The starting design is a nanobody modelled against a Fretibacterium protein annotated as a soluble lytic murein transglycosylase or related regulatory protein. All structures and binding effects here are computed predictions, not measurements.

Target: MNWLLENAALLSLIVSTARGAQVPPEVALGIIKIESGGDRYAAKINPTYPYMMMQAKRPAGCSVDVERLFQKTAWGLMQVMGATARELGFDGWLSELVVPETNVRLGIEFLGRKMSQHLERDGIEGVVAAYNGGAPRRRPDGKFVNQTYVDRVMEAAKRFEAVVSKFETLETQPAAKVERKKKRGGQLEEAAPSEEAETRDPVEGA

Starting nanobody: QVQLQESGGGLVQPGGSLRLSCAASGTTFWISRTGWYRQAPGKERELVASISLFGTTNYAESVEGRFTISRDNVKNTLYLQMNSLKPEDTAMYYCRDYFRQSWGQGTQVTVSS

Folding the sequences together gives this model.
């Protein structure tokens, strides 16, 4: 918690990226806390990860063996799988996922896809379950198979409420600005959300 | 496309009460921080009250204890109960989904003796 509060630039990046993608910043921060503890260099190999994107473009000079290993790695702040980054259209070196701006952008995009897929039926907790487990799979008692993960993320997200609420006052300014800067050479466009296939993970949520 | 429609404003005497409503279409309030803002003539728009996805409320100091924000997830409607109104509360009141930059037309609240 305190490490994010002591890094205002990173916190601002996460909150602004989440808002731009219409993702609750509190949940994104909760995921970061639980997935990496805020360590941008966190990396975890899943040697048996089956949902590879080996047909995706890779950088010149990136061998097949390196690409395979990197796709099986969960990278950085949001523990974005390299294969997931390829699914989202990232075509750089997957080791670039240690860069906070890149990691947060792709992780939040992935979370946003899980929201569009699962929010209406399974709520925000189902979205969090799907972020970790690919889909919001339930036990017979109605709990998610990865309920412990969901509970930890949601508890962390609630602790970030106060931090996120501070950005509310900053956004009231300045709607009454007299002059507006115009863009030459084209208009700024909203990036359309990419449609995607859901990820399917092993039943045990790893 | 999200559309927000405010209602419930009007003319009221000091000490009176009003209840503002904000109906949303095409979105779900309960997964987004939402709130009420106000703008008096010649002043900047300010946050009045907000409610988080967890139901946690936040109030401007000037309205705390007098105003209550709430929501109805079934009706997808945000409310602001305003009690003990003062002339200083006179403003155009706007609701906002926190992820959006656009503002609706608002609803005028006028507190005058």
């Amino acid at each position: 918690m305190n490490w994010l509060l002591e890094n205002a630039a990173l916190l601002s990046l996460i909150v602004s990226t989440a808002r731009g993608a219409q993702v609750p910043p509190e949940v994104a921060l909760g995921i970061i806390k639980i997935e990496s503890g805020g360590d941008r260099y966190a990396a975890k190999i899943n040697p048996t990860y089956p949902y590879m994107m080996m047909q995706a473009k890779r950088p010149a000079g990136c061998s097949v063996d390196v690409e395979r290993l990197f796709q099986k790695t969960a990278w950085g702040l949001m523990q974005v799988m390299g294969a997931t980054a390829r699914e989202l259209g990232f075509d750089g070196w997957l080791s670039e996922l240690v860069v906070p701006e890149t990691n947060v952008r792709l992780g939040i995009e992935f979370l946003g896809r899980k929201m569009s897929q699962h929010l209406e039926r399974d709520g925000i907790e189902g979205v969090v379950a799907a972020y970790n487990g690919g889909a919001p799979r339930r036990r017979p008692d109605g709990k998610f198979v990865n309920q412990t993960y969901v509970d930890r993320v949601m508890e962390a997200a609630k602790r970030f409420e106060a931090v996120v609420s501070k950005f509310e006052t900053l956004e009231t300014q300045p709607a009454a600005k007299v002059e507006r800067k115009k863009k030459r050479g084209g208009q700024l466009e909203e990036a359309a959300p990419s449609e995607e296939a859901e990820t399917r993970d092993p039943v045990e949520g790893a | 496309q999200v559309q927000l429609q405010e209602s419930g404003g009007g003319l009221v005497q000091p000490g009176g009460s009003l209840r503002l409503s904000c109906a949303a279409s095409g979105t779900t309030f309960w997964i987004s921080r939402t709130g009420w803002y106000r703008q008096a003539p010649g002043k900047e728009r300010e946050l009045v009250a907000s409610i988080s996805l967890f139901g946690t409320t936040n109030y401007a100091e000037s309205v705390e204890g007098r105003f209550t924000i709430s929501r109805d997830n079934v009706k997808n409607t945000l409310y602001l109960q305003m009690n003990s109104l003062k002339p200083e509360d006179t403003a155009m009141y706007y609701c906002r989904d926190y992820f959006r930059q656009s503002w609706g037309q608002g609803t005028q609240v006028t507190v005058s003796s």

Numbering runs sequentially along each chain, without an antibody scheme. In CDR1, I31 rests against target L119, while R33 forms salt bridges with target E26 and E168 and touches S165. In CDR2, S52 and T56 hydrogen-bond to target E161, L53 meets target P24, and F54 lies across target E26, M154, A157, K158 and E161. In CDR3, Y98 contacts target R19 and E168, F99 covers target R19 and Q22 through P24, and R100 hydrogen-bonds to target Q22. Framework Y37 touches target T172.

Each candidate edits the current lead, initially this design, and is compared with it. Only improvements carry forward.

R33M+S52P is predicted to impair recognition of the target. True?

Result: True, and severely; the model cannot place the binder reliably. Methionine lacks the charge that paired R33 with target E26 and E168, and proline lacks the hydroxyl that S52 offered target E161. Either loss could be responsible.

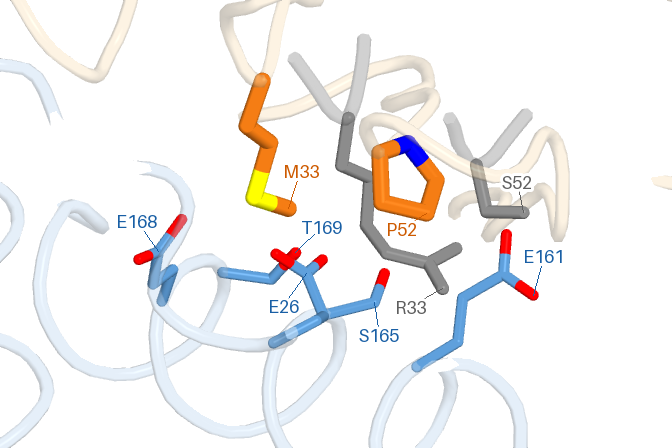
R33M+S52P near target E26, E161 and E168, with old side chains gray, new ones orange and target residues blue. The close-ups each come from a single predicted structure, whose polar contacts are dashed; the description keeps to bonds found in a majority of the models.

Would L53W strengthen the binder's predicted grip?

Result: No, the predicted grip weakens, and the pose becomes uncertain. Leucine in CDR2 lay against target P24, where tryptophan's double ring may be too bulky.

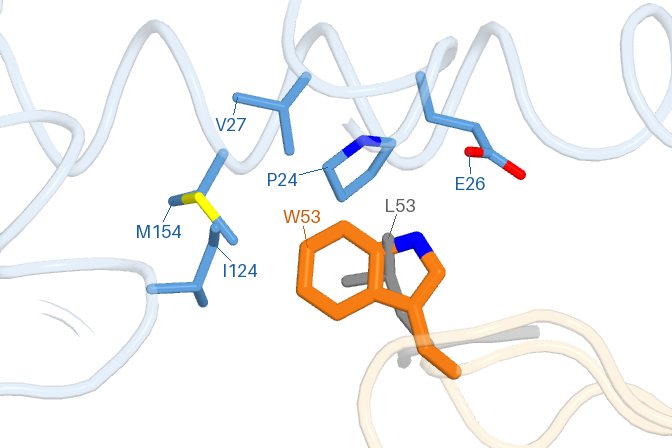
L53W with target P24, E26, V27 and I124.

Does R100A weaken the modelled interaction?

Result: No, the modelled interaction tightens, and this becomes the current lead. Alanine gives up CDR3's hydrogen bond to target Q22 and makes no lasting contact. The pose shifts, taking binder L53 off target P24. These losses do not explain the gain.

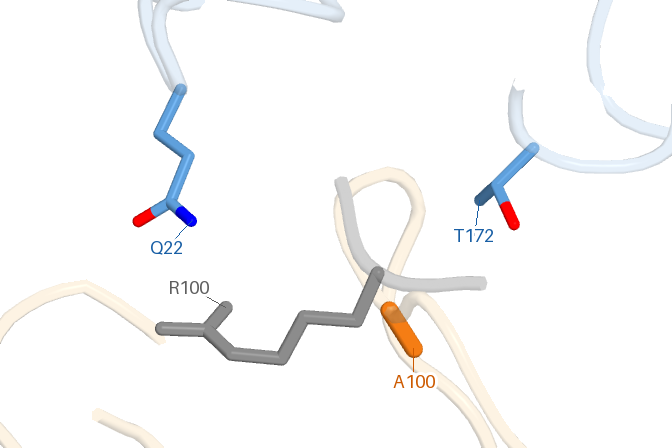
R100A with target Q22 and T172.

Is predicted binding increased, decreased or unchanged by R33K+N58K?

Result: Decreased. Lysine 33 keeps the salt bridge to target E168 but loses target E26 and S165, and the shifted binder's L53 also leaves E26. CDR2 position 58 makes no persistent contact before or after. The lost bridge may matter, but the edits are not separated.

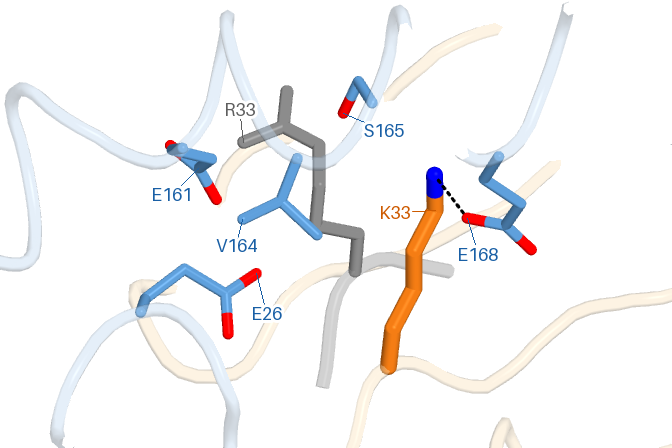
R33K with target E26, S165 and E168.

Does T28L+Q101L reduce predicted affinity?

Result: No, predicted affinity stays about level. CDR1 position 28 trades a faint touch on target L119 for contact with target Q22, while CDR3 position 101 has no regular partner either way. The current lead stands.

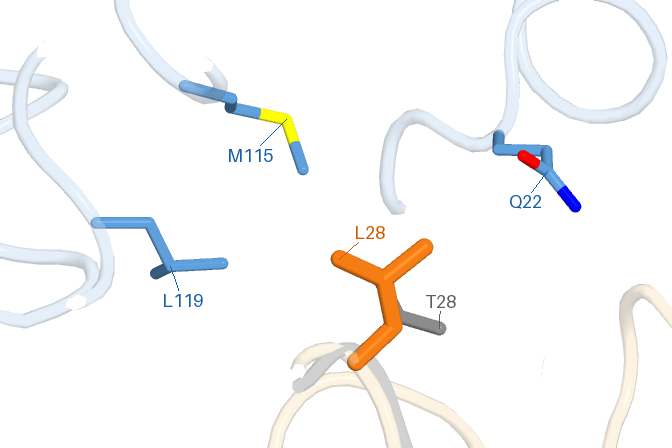
T28L with target Q22, M115 and L119.

R33K+F99L is expected to impair recognition. True?

Result: Not true; predicted recognition improves, making this the current lead. K33 loses target E26 but bridges to E168 and hydrogen-bonds to S165. L99 covers the same target patch as phenylalanine did. In the shifted pose, binder T28, L53 and Q101 settle against target L119, P24 and R19 respectively, while binder Y98 leaves R19 and T56 loses some contact with target E161. Since R33K also appeared in a weaker candidate, its effect may depend on the accompanying edit.

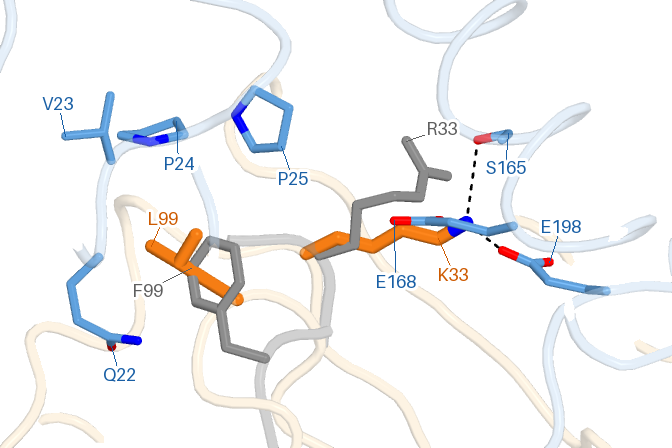
R33K+F99L with target Q22, V23, P24, S165 and E168, the old binder overlaid on the new pose.

Would F54N strengthen the modelled grip?

Result: No, the modelled grip is far weaker, with no dependable pose. The CDR2 ring lay against target E26, A157, K158 and E161. Small, polar asparagine probably cannot cover the alanine and the carbon stretches of those charged side chains.

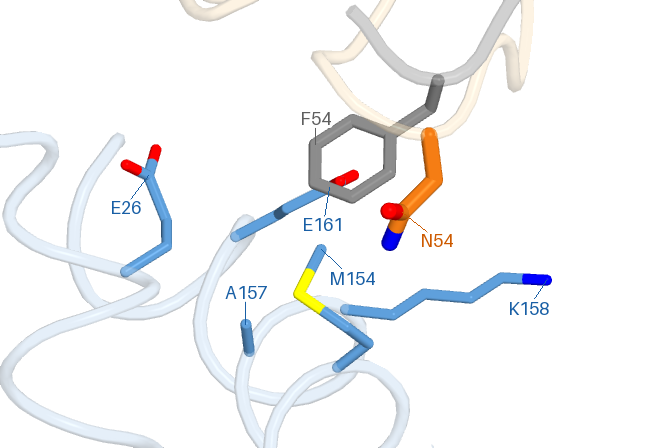
F54N with target E26, A157, K158 and E161.

Does R96K weaken the predicted interaction?

Result: No, the predicted interaction is essentially unaffected. Neither side chain holds a contact from this CDR3 position, and the charge is preserved. Binder F54 loses target E26 and binder L99 loses target P24, at no evident cost. The edit is not kept.

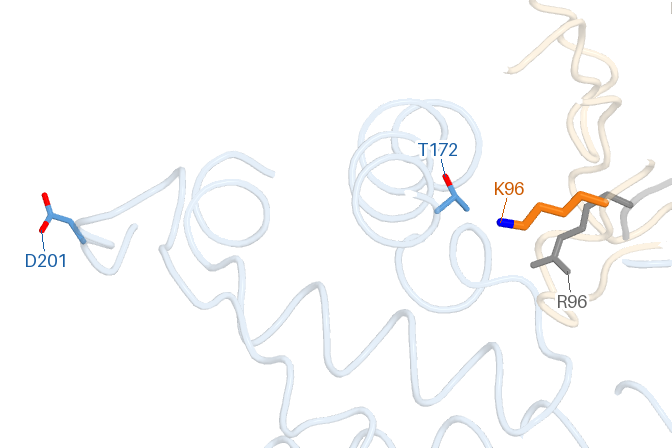
R96K with target T172 and D201.

Does G55D+Y98F leave computed binding increased, decreased or unchanged?

Result: Increased, and both edits join the current lead. F98 lies against target E168 as tyrosine did, so the hydroxyl seems dispensable. CDR2 position 55 stays without a stable contact. The pose moves, but the contacts do not account for the improvement.

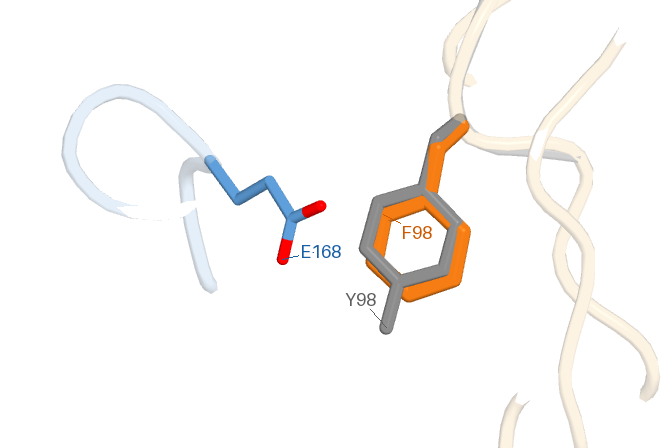
Y98F with target E168, the old binder superimposed on the new pose.

Does F98N+L99N reduce expected affinity?

Result: Yes, expected affinity falls. N98 keeps contact with target E168 and adds a hydrogen bond, but as the pose shifts, N99 only grazes the target stretch around V23 and P24 that leucine covered. The new bond apparently cannot make up for the lost nonpolar surface.

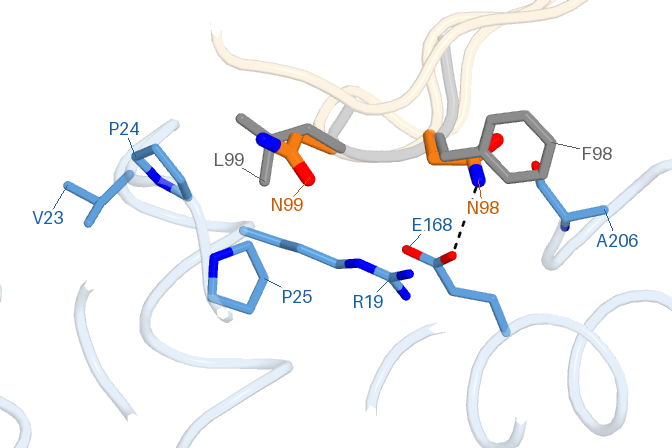
F98N+L99N with target R19, V23, P24 and E168, the old binder overlaid on the new pose.

T28P+W30R would impair modelled recognition. True?

Result: Not true; modelled recognition improves, and this becomes the current lead. P28 keeps threonine's contact with target L119. W30 only brushed that residue, whereas R30 hydrogen-bonds to its backbone. With the shift in pose, binder T27 gains a hydrogen bond to target Q22, while binder I31 leaves target P24 and binder L53 leaves target E26. The added bonds and a stiffer CDR1 could both contribute.

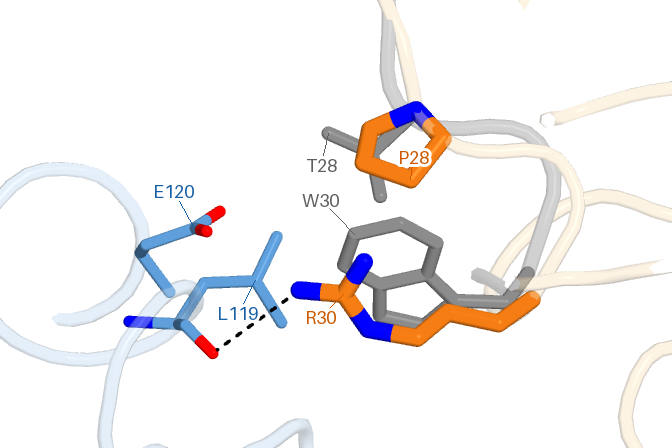
T28P+W30R with target L119 and E120.

Would R30M+I31F strengthen the predicted grip?

Result: No, the predicted grip weakens greatly. M30 cannot supply the bond to target L119's backbone. F31 reaches beyond L119 to target P24 and M115, but the pose shifts, and binder T27 and P28 lose target Q22 and L119. The ring may displace CDR1, although the missing arginine could matter as much.

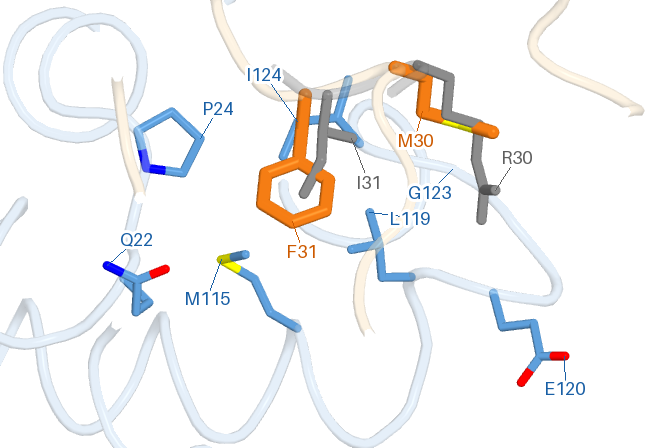
R30M+I31F with target P24, M115 and L119.

Does L53G+S102F weaken the computed interaction?

Result: Yes, the computed interaction weakens. Glycine abandons target P24, and CDR3 position 102 finds no consistent partner with either side chain. The shifted binder brings I31 onto P24 but loses the T27 and P28 contacts. Taken with L53W, this suggests that position 53 suits a medium-sized side chain.

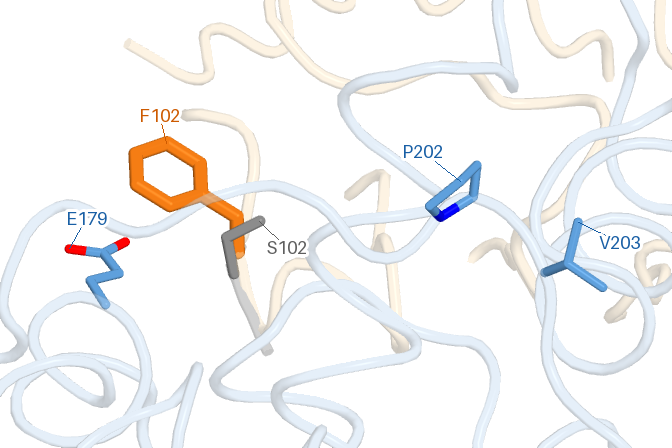
S102F with target E179, P202 and V203.

Is modelled binding increased, decreased or unchanged by I31L+R96I?

Result: Decreased. L31 adds target P24 and I124 to its L119 contact, and I96 meets target L170 where arginine skimmed E171. In the altered pose, binder L53 gains target E26 and binder W103 gains target E171 and Q173. Yet binder R30 loses its bond to target L119's backbone, which may outweigh the added contacts.

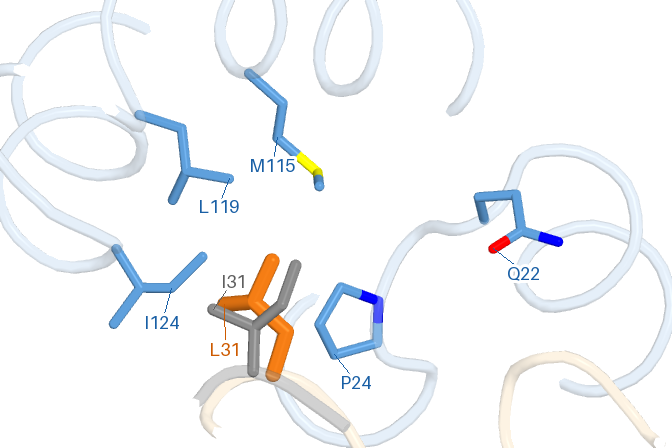
I31L with target P24, L119 and I124.

Does L53F+F54P reduce predicted affinity?

Result: Yes, predicted affinity drops sharply, and no convincing pose emerges. Position 53 grows bulkier beside target P24, while proline removes the ring covering target M154, A157, K158 and E161 and constrains CDR2's backbone. Both echo earlier setbacks at these positions.

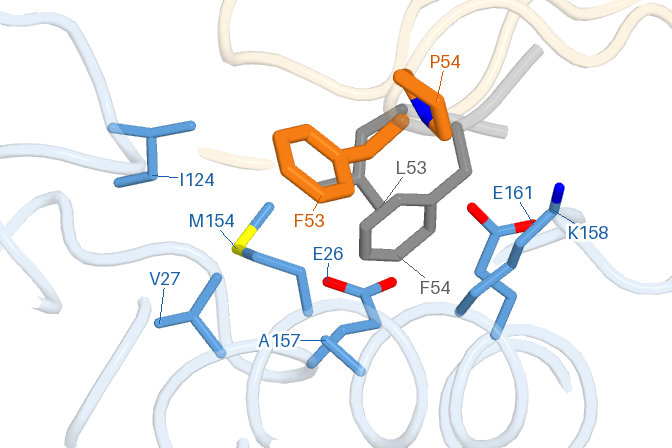
L53F+F54P with target E26, M154, A157, K158 and E161.

K33E+L99F is predicted to impair recognition. True?

Result: True, by a large margin. Glutamate replaces lysine's bonds to target S165 and E168 with a negative charge close to target E26 and E168. F99 keeps leucine's contacts with target R19, Q22 and V23, though binder Q101 leaves R19 as the pose shifts. Repulsion is the likelier cause, since earlier leads accommodated F99.

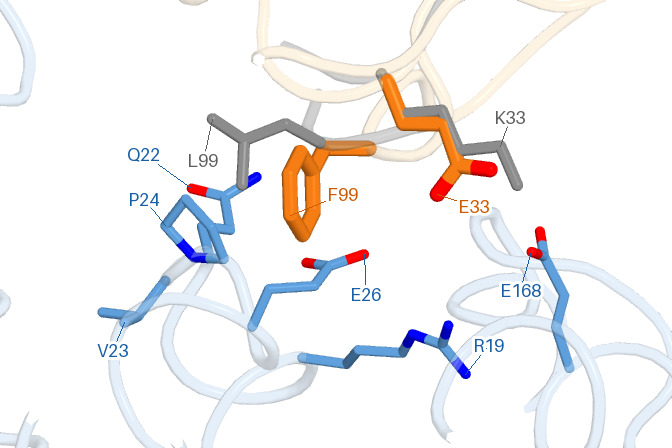
K33E+L99F with target R19, Q22, V23, E26 and E168, the old binder superimposed on the new pose.

Would L99Y strengthen the expected grip?

Result: No, the expected grip is much weaker. Tyrosine leaves target R19, Q22 and V23 for P24 and P25, and hydrogen-bonds to target E26. The pose shifts and binder P28 loses target L119. Because phenylalanine could occupy the original patch, the hydroxyl may be what favors this poorer arrangement.

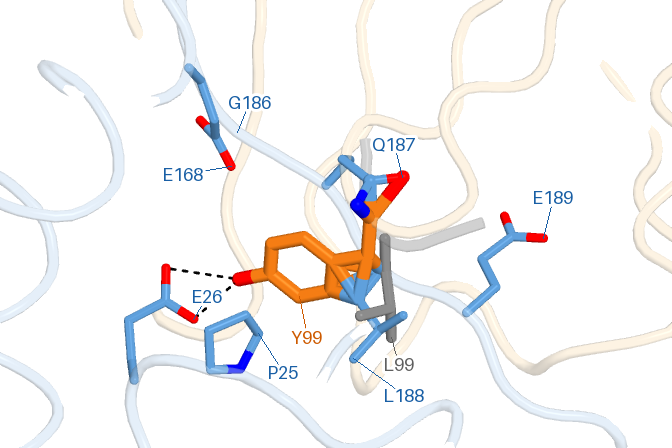
L99Y with target P25, E26 and E168, the old binder overlaid on the new pose.

Does F54N+Q101K weaken the modelled interaction?

Result: Yes, the modelled interaction weakens drastically, and the binder's placement is unreliable. Asparagine again removes the ring from the target surface around A157, while lysine puts a positive charge where Q101 touched target R19. F54N alone caused a similar collapse earlier, so it may suffice here.

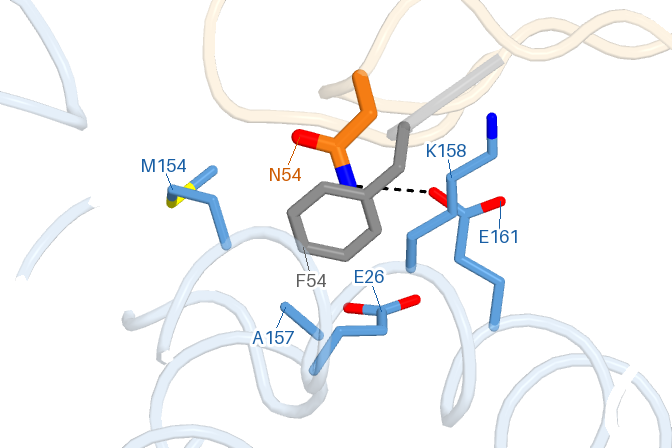
F54N with target E26, M154, A157, K158 and E161.

The best design overall carries T28P+W30R+R33K+G55D+Y98F+F99L+R100A. It is predicted to bind far better than the start, with a confidently modelled interface.

Final nanobody: QVQLQESGGGLVQPGGSLRLSCAASGTPFRISKTGWYRQAPGKERELVASISLFDTTNYAESVEGRFTISRDNVKNTLYLQMNSLKPEDTAMYYCRDFLAQSWGQGTQVTVSS

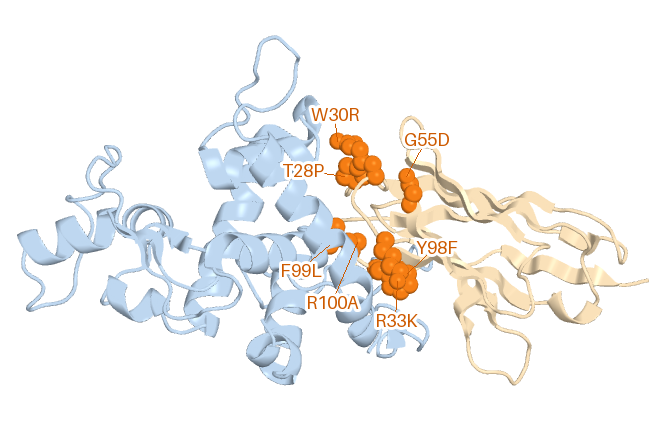
The final complex, with the target pale blue, the binder pale orange and side chains that differ from the start as orange spheres.

For this target, the predictions favor an aromatic ring at binder position 54 over target M154, A157, K158 and E161, with the hydroxyls of binder S52 and T56 bonding to E161. They favor a positive charge at binder 33 facing target E168, with binder F98 alongside. Leucine suits binder 53 against target P24 and binder 99 against target R19, Q22 and V23. CDR1 does best with P28 and I31 against target L119, R30 bonding to that residue's backbone, and T27 bonding to target Q22.

The predictions argue against asparagine at binder 54, tryptophan at 53 and tyrosine at 99. Paired edits also caution against a neutral or acidic 33, glycine at 53, asparagines at 98 and 99, and changes at 31 that accompany loss of R30's bond. Extra contacts alone are a poor guide, as several candidates add them and are still predicted to bind less well.